Side-chain replacements in a minibinder against Dnd system-associated protein 4

The target was Dnd system-associated protein 4 from Actinomycetes, taken as this sequence: MGDPRVRRPADKAELIARLAEGNGSVFPSMRDLFVFAAALGKVDERRRPLTRAAKDPIRLDLFRTDAGHELLLQCLAVLAHPNDAEILREDRVDERIEIFEEYVNGGLELLQEHLDAGKLKTDDEVIVAMLSAYFDHHDGGDDVDLSQFADDLGL

The starting minibinder had this sequence: MFKKAKRLRDLIAKSGLADEVIKRYYESDDKEEAKKIIEKLIELLALYFAYKAEEFREEKRERERER

Modelled complex:
Amino acid sequence: MGDPRVRRPADKAELIARLAEGNGSVFPSMRDLFVFAAALGKVDERRRPLTRAAKDPIRLDLFRTDAGHELLLQCLAVLAHPNDAEILREDRVDERIEIFEEYVNGGLELLQEHLDAGKLKTDDEVIVAMLSAYFDHHDGGDDVDLSQFADDLGL
Amino acid sequence: MFKKAKRLRDLIAKSGLADEVIKRYYESDDKEEAKKIIEKLIELLALYFAYKAEEFREEKRERERER
């Protein structure tokens, strides 16, 4: 057990600062931006190896303060290693981080593309439009039956 | 739009969700179906994370008005 850390793609530094640093940014922290970006990256099937990592990677512990963050990291790992339940072992955490980092990078690429296309919109307007385009096409609006989804999981 | 995310927040707060999702995946006879369930959950997590960011901004604006 070391001090596991999440690297930041250096070529996305300006985008990260825009969306997660400073007054009025859409996300309150890099952690919150990164979990959103990774989820988007997986939805669009964008996994991108980092070309260069910025200094001062983020402690993994910051991603363990919310059950949704941990759930995302585990789900990404499971999907990347569908026949290897051992991917979830404590001693394979660095493999899980690499998967997460690469989906973050892909999701940030996707975010940059949409921000570039929506120059007349604010950052949060662009993100709302992305959510509408990616997710509101499910039948019926509130159309994922969360009761059925919970029932299917035995909850 | 954020209605799904609010309901997902409540579901995520339930103990054992992660363990159950993962258990179902590896125990499933139909891996393609189990994969789709996890993929759907990831979509809902994206909405959840966006909703949390909006809540934080709303709370911050409220505090600034009070100061």

All structures and binding effects were computed, and none was measured.

The first design carried the binder replacements L45S, L47P, F49Y and R57E, all in helix 3. On the target, L45 had touched G68, L71 and L72, L47 had met L131 and F135, F49 had occupied a pocket around F36, and R57 had paired with D124. Scored against the start, its predicted binding was worse. The binder shifted, P47 lost steady contact, and E57 faced target D124 and E125. Lost packing, a disturbed helix and charge repulsion may each have contributed. The start remained the working design.

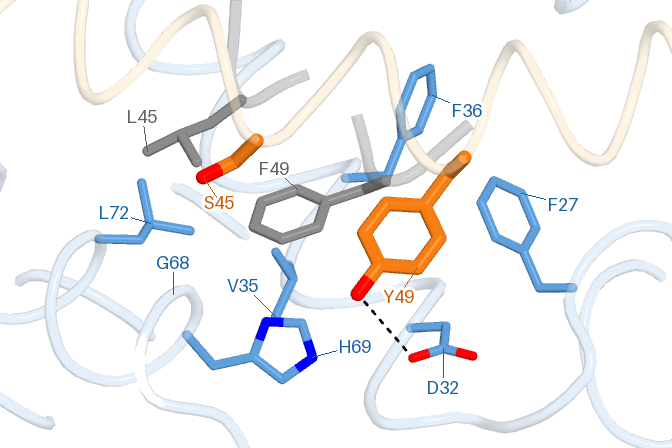
Binder F49Y and L45S near target F36, H69 and L72, with old side chains gray, new ones orange and target residues blue. These views use one predicted model apiece and draw its polar contacts as dashes; the text follows the consensus of the predictions, so the two can differ.

The next design combined R7W, I22R, K52N and A53I, at positions that had contacted target L146, V78, D66 and F27, respectively. These replacements weakened predicted affinity. Binder W7 and I53 packed more widely, but R22 left target Q74 and V78, and N52 could not keep the salt bridge to D66. The losses apparently outweighed the added packing.

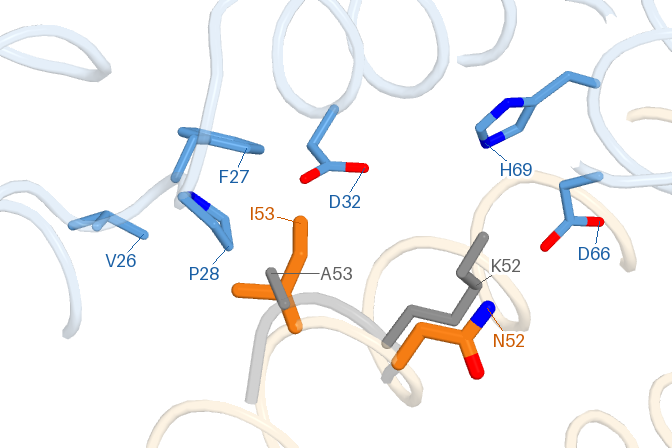
Binder A53I and K52N near target V26, F27, P28 and D66.

L11F, L17K, F49Y and F56Y replaced residues that had rested against target F149, L71, the F36 pocket and P28, respectively. All told, the variant was predicted to bind more weakly. Binder Y49 stayed in the pocket and hydrogen-bonded to the backbone of target G68, whereas K17 found no lasting partner. A charged side chain probably suited the surface around target L71 poorly.

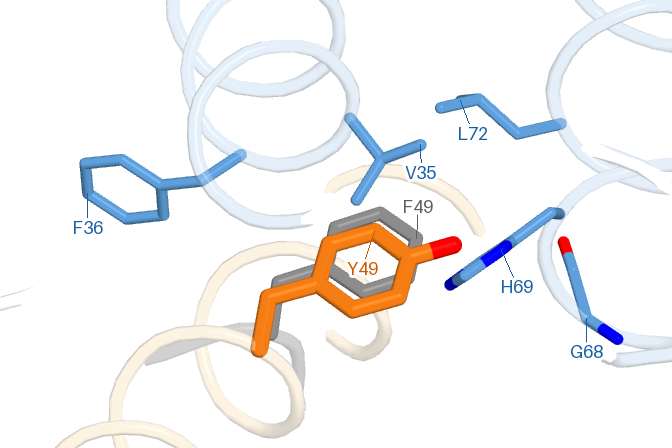
Binder F49Y among target V35, F36, G68, H69 and L72.

A18S and L47H followed. Binder A18 had only grazed target L71 and Q74, while L47 had lain against L131 and F135. Predicted affinity stayed about level, and neither replacement was kept. Both new residues retained the same partners, suggesting that a histidine ring could cover this patch much as leucine did.

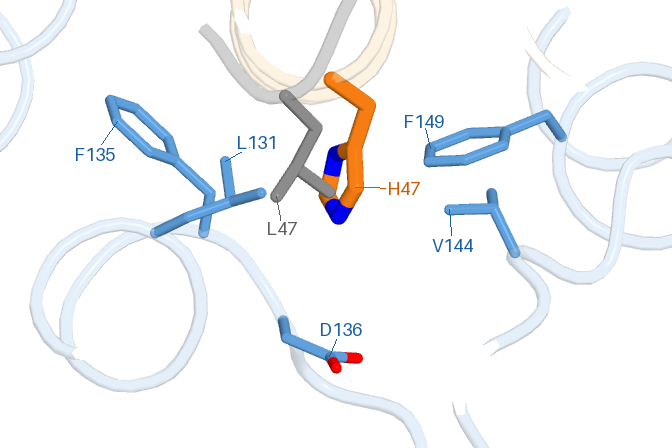
Binder L47H beside target L131 and F135.

E20A and K40R altered a helix 2 glutamate lying against target L153 and a helix 3 lysine that scarcely reached target F149. Grafting them onto the working design improved its modelled grip, and both were carried forward. Binder R40 now packed against F149, while A20 only brushed L153 and L155. Arginine's flat end group may have suited the aromatic ring, or removing a charge beside leucine may have helped.

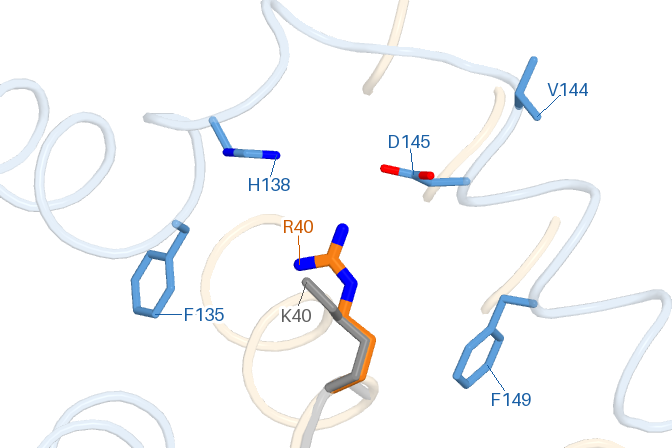
Binder K40R near target V144, D145 and F149.

The next replacements were E43D and A50V. Binder E43 had touched target F135, and A50 had touched F36 and L131. Once both were made, the predicted interaction was undermined. D43 hydrogen-bonded to target Y134 and V50 reached target I127, but binder positions 43 and 46 both lost F135. A shorter acid or a bulkier, branched valine may have seated the helix less well.

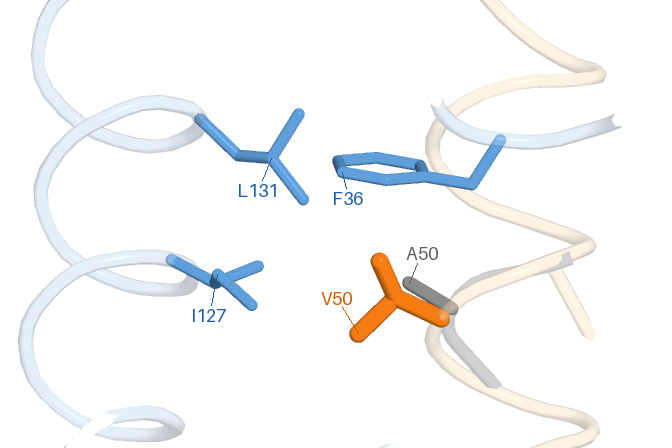
Binder A50V beside target F36, I127 and L131.

L8Q and L41E replaced two leucines, the first just reaching target L146 and the second lying against target L71 and F149. Compared with the working design, computed binding was far worse. Both new residues made only glancing contact. The likelier cause was E41, which put a charge where leucine had joined two hydrophobic parts of the target.

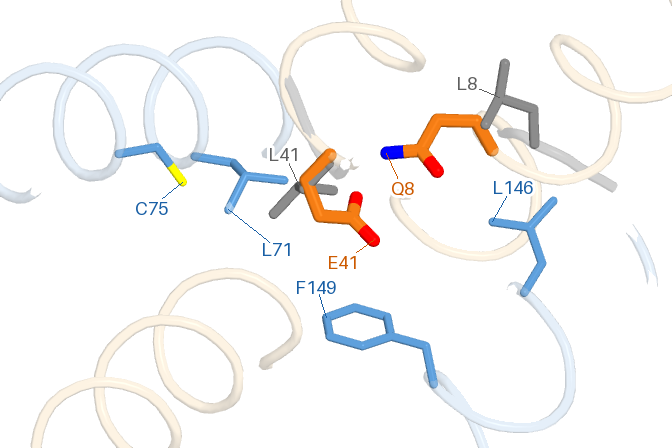
Binder L41E and L8Q near target L71, L146 and F149.

In the design with L47P and K60Q, the original leucine had covered target L131 and F135, and the lysine had hydrogen-bonded to target N23. The pair greatly weakened predicted affinity. Binder Q60 lost that bond, while P47 kept its neighbours. Proline lacks the backbone hydrogen that a helix needs, so strain in helix 3 may have mattered more than the contacts showed.

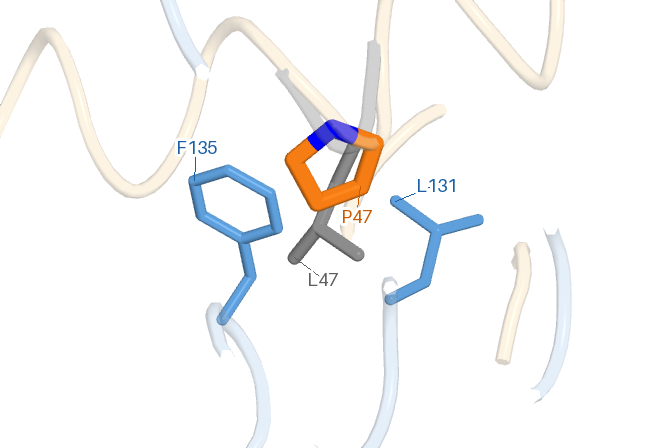
Binder L47P against target L131 and F135.

L45F and Y48N came next. Binder L45 had sat against target G68, L71 and L72, and Y48 had hydrogen-bonded to target D66. Overall, this variant was expected to bind much more weakly. F45 kept the same partners, but N48 had no stable contact. Asparagine was probably too short to reach D66, and phenylalanine may have crowded a site that fitted leucine.

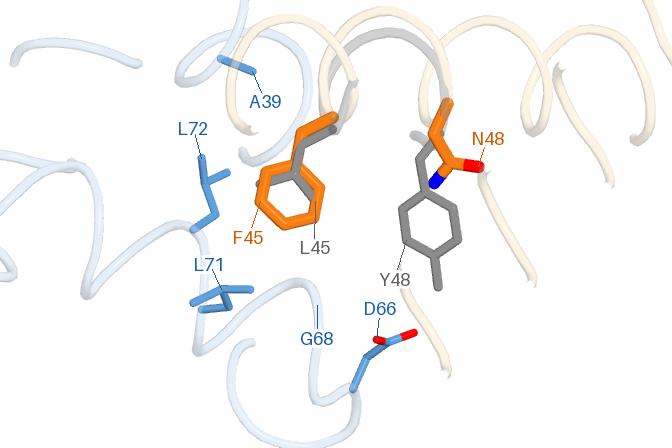
Binder L45F and Y48N near target D66, G68, L71 and L72.

Another design joined I12L, L17F, A46R and F49Y. On the target, I12 had skimmed A67 and G68, L17 had touched L71 and L155, A46 had met F135, and F49 had filled the F36 pocket. Predicted affinity improved, and this became the working design. Binder F17 lay against target F149, L153 and L155, R46 stretched across F36, A39, L40, V43 and L131, and Y49 bonded to the G68 backbone. Broader packing, including that of arginine's long stem, plausibly helped. F49Y had also appeared in two poorer designs, so its own contribution was uncertain.

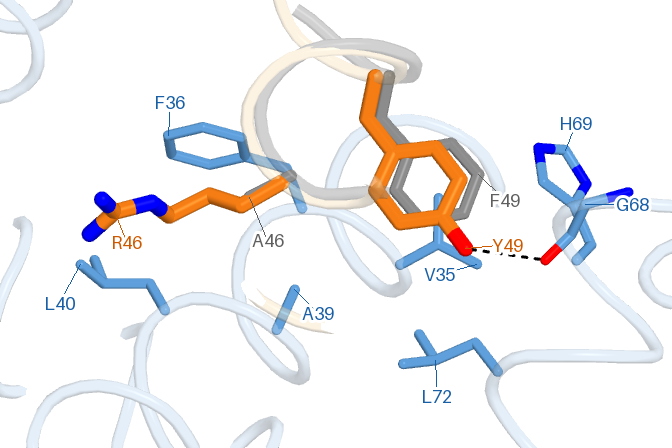
Binder F49Y and A46R among target F36, A39, L40 and G68.

F17I, V21P, R40H and R46Y changed residues that had contacted target F149, L71, D145 and the surface around L40, respectively. Introducing them loosened the working design's modelled grip. Binder Y46 packed widely, but I17 lost target F149, and H40 lost the salt bridge that arginine had come to form with D145. These losses, or a proline within helix 2, could explain the decline.

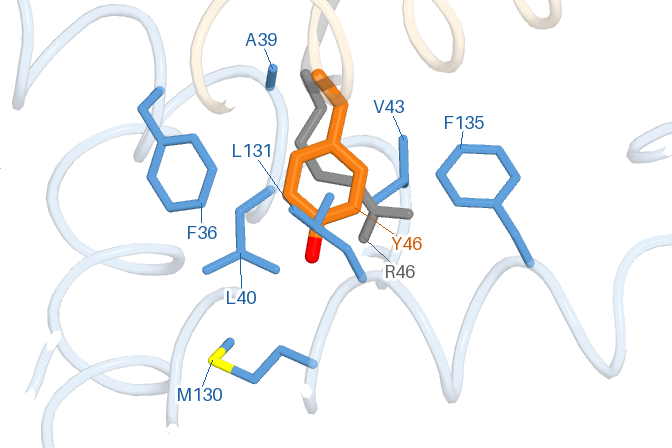
Binder R46Y among target F36, L40, V43, L131 and F135.

F17D, V21I, R24E and R40E were then combined. Binder F17 and V21 had covered target F149 and L71, while R24 and R40 had paired with target D152 and D145. With these made, the predicted interaction was severely undermined. The binder shifted, and none of the new residues held a steady contact. The added acids were probably repelled by the target's aspartates and ill suited to the hydrophobic residues among them.

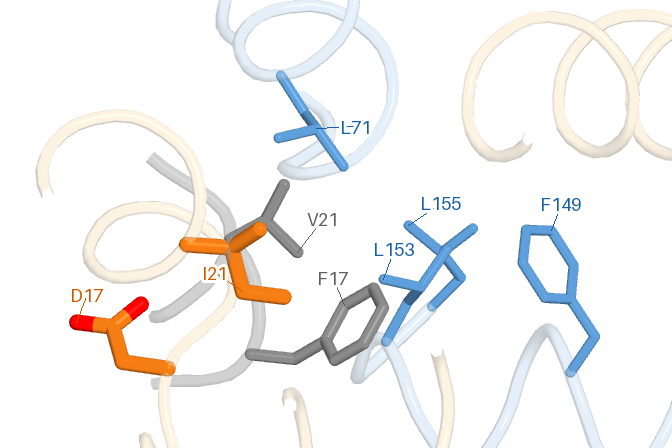
Binder F17D and V21I near target L71, F149, L153 and L155.

M1V and A18L replaced residues touching target F135 and L71, respectively. Against the working design, computed binding was judged far worse. Binder V1 kept F135, L18 spread onto target E70 and Q74, and binder L41 lost target F149. The contacts did not readily explain so large a drop, though leucine may have been too bulky where alanine and serine had fitted.

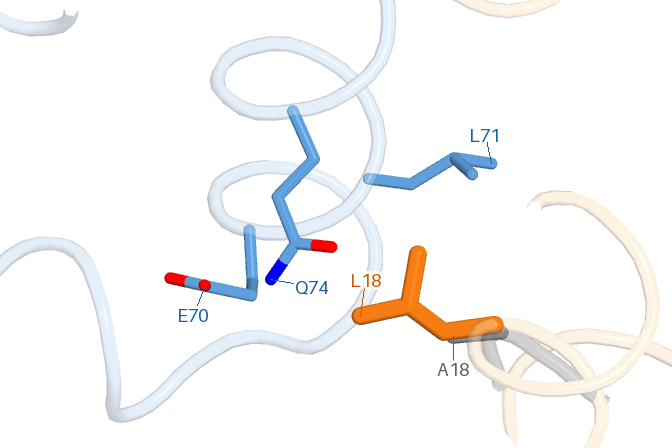
Binder A18L beside target E70, L71 and Q74.

R40P and R57E replaced two arginines, one paired with target D145 and the other bonded to the backbone of target V26. This pair sharply reduced predicted affinity. Both interactions disappeared, as did the bond from binder Y48 to target D66. P40 may have distorted helix 3, and E57 set an acid against target D124.

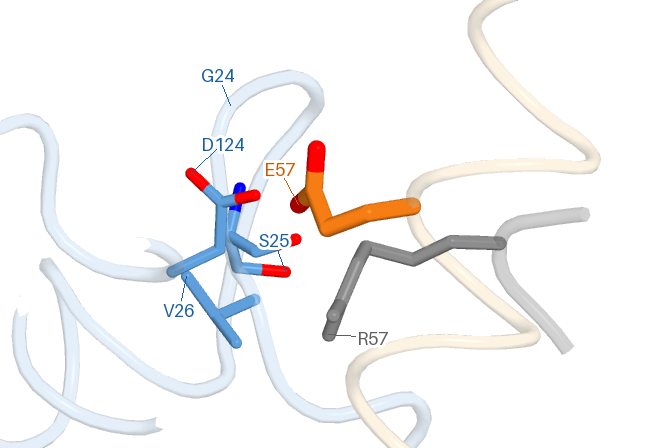
Binder R57E near target V26 and D124.

K4N, R7V, Y26L and Y49V altered residues that had met target D143, L146, V78 and the F36 pocket, respectively. All told, the variant was predicted to bind about as well, and it was not adopted. Binder N4 gave up a salt bridge, and V49 lost the bond to target G68 but packed against F27, D32, V35 and F36. New packing there and elsewhere may have compensated.

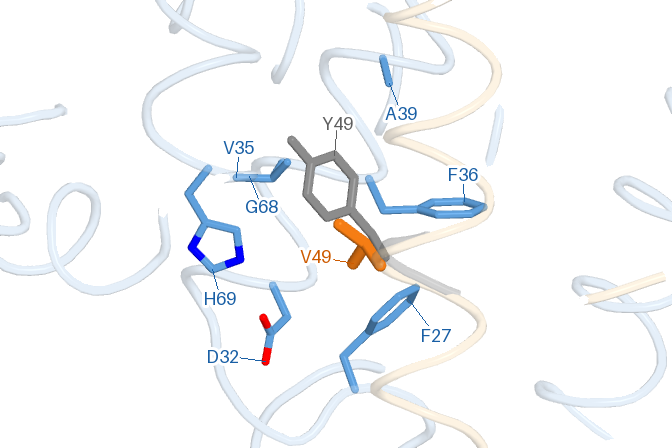
Binder Y49V among target F27, D32, V35 and F36.

R7L and Y48T replaced an arginine resting on target L146 and the tyrosine bonded to target D66. Predicted affinity was diminished relative to the working design. Binder L7 kept L146, but T48 lost steady contact and binder K52 lost its salt bridge to D66. Since valine had been tolerated at position 7, the release of D66 seemed the likelier cause.

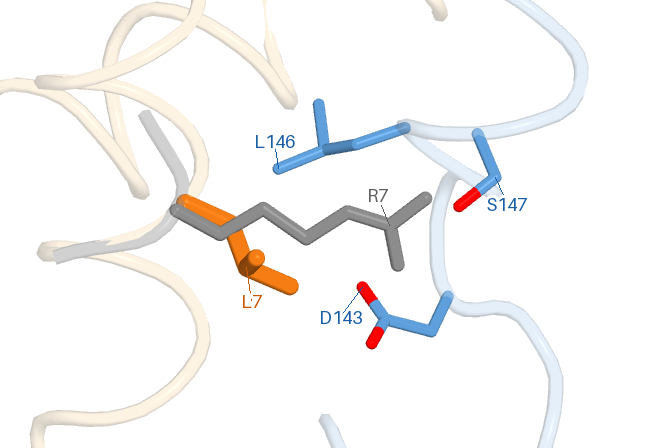
Binder R7L near target D143, L146 and S147.

The best design overall carried I12L, L17F, E20A, K40R, A46R and F49Y. It was predicted to bind better than the start, with a confidently modelled interface, and had this sequence: MFKKAKRLRDLLAKSGFADAVIKRYYESDDKEEAKKIIERLIELLRLYYAYKAEEFREEKRERERER

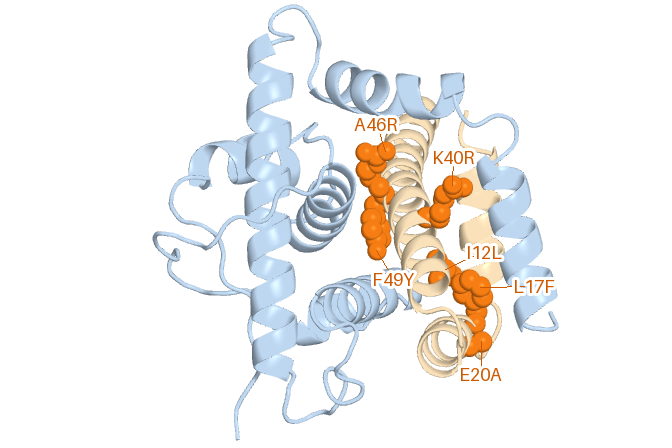
The final complex, with the target pale blue, the binder pale orange and the side chains differing from the start as orange spheres.

Because replacements always came in groups, the preferences of single positions remained inferences. The predictions favored a hydrophobic core on the binder, with leucines at 41 and 45 against the target helix bearing L71 and L72, and a large nonpolar residue at 17 against target F149, L153 and L155. Around target F36 they favored a long side chain such as arginine at 46, and accepted phenylalanine, tyrosine or valine at 49. At the edges they favored binder Y48 and K52 facing target D66, and arginines at 24, 40 and 57 facing target D152, D145 and the V26 backbone. They disfavored designs with proline in a helix, a charge at 17 or 41, bulk at 18, a short side chain at 48, or acids opposite the target's aspartates.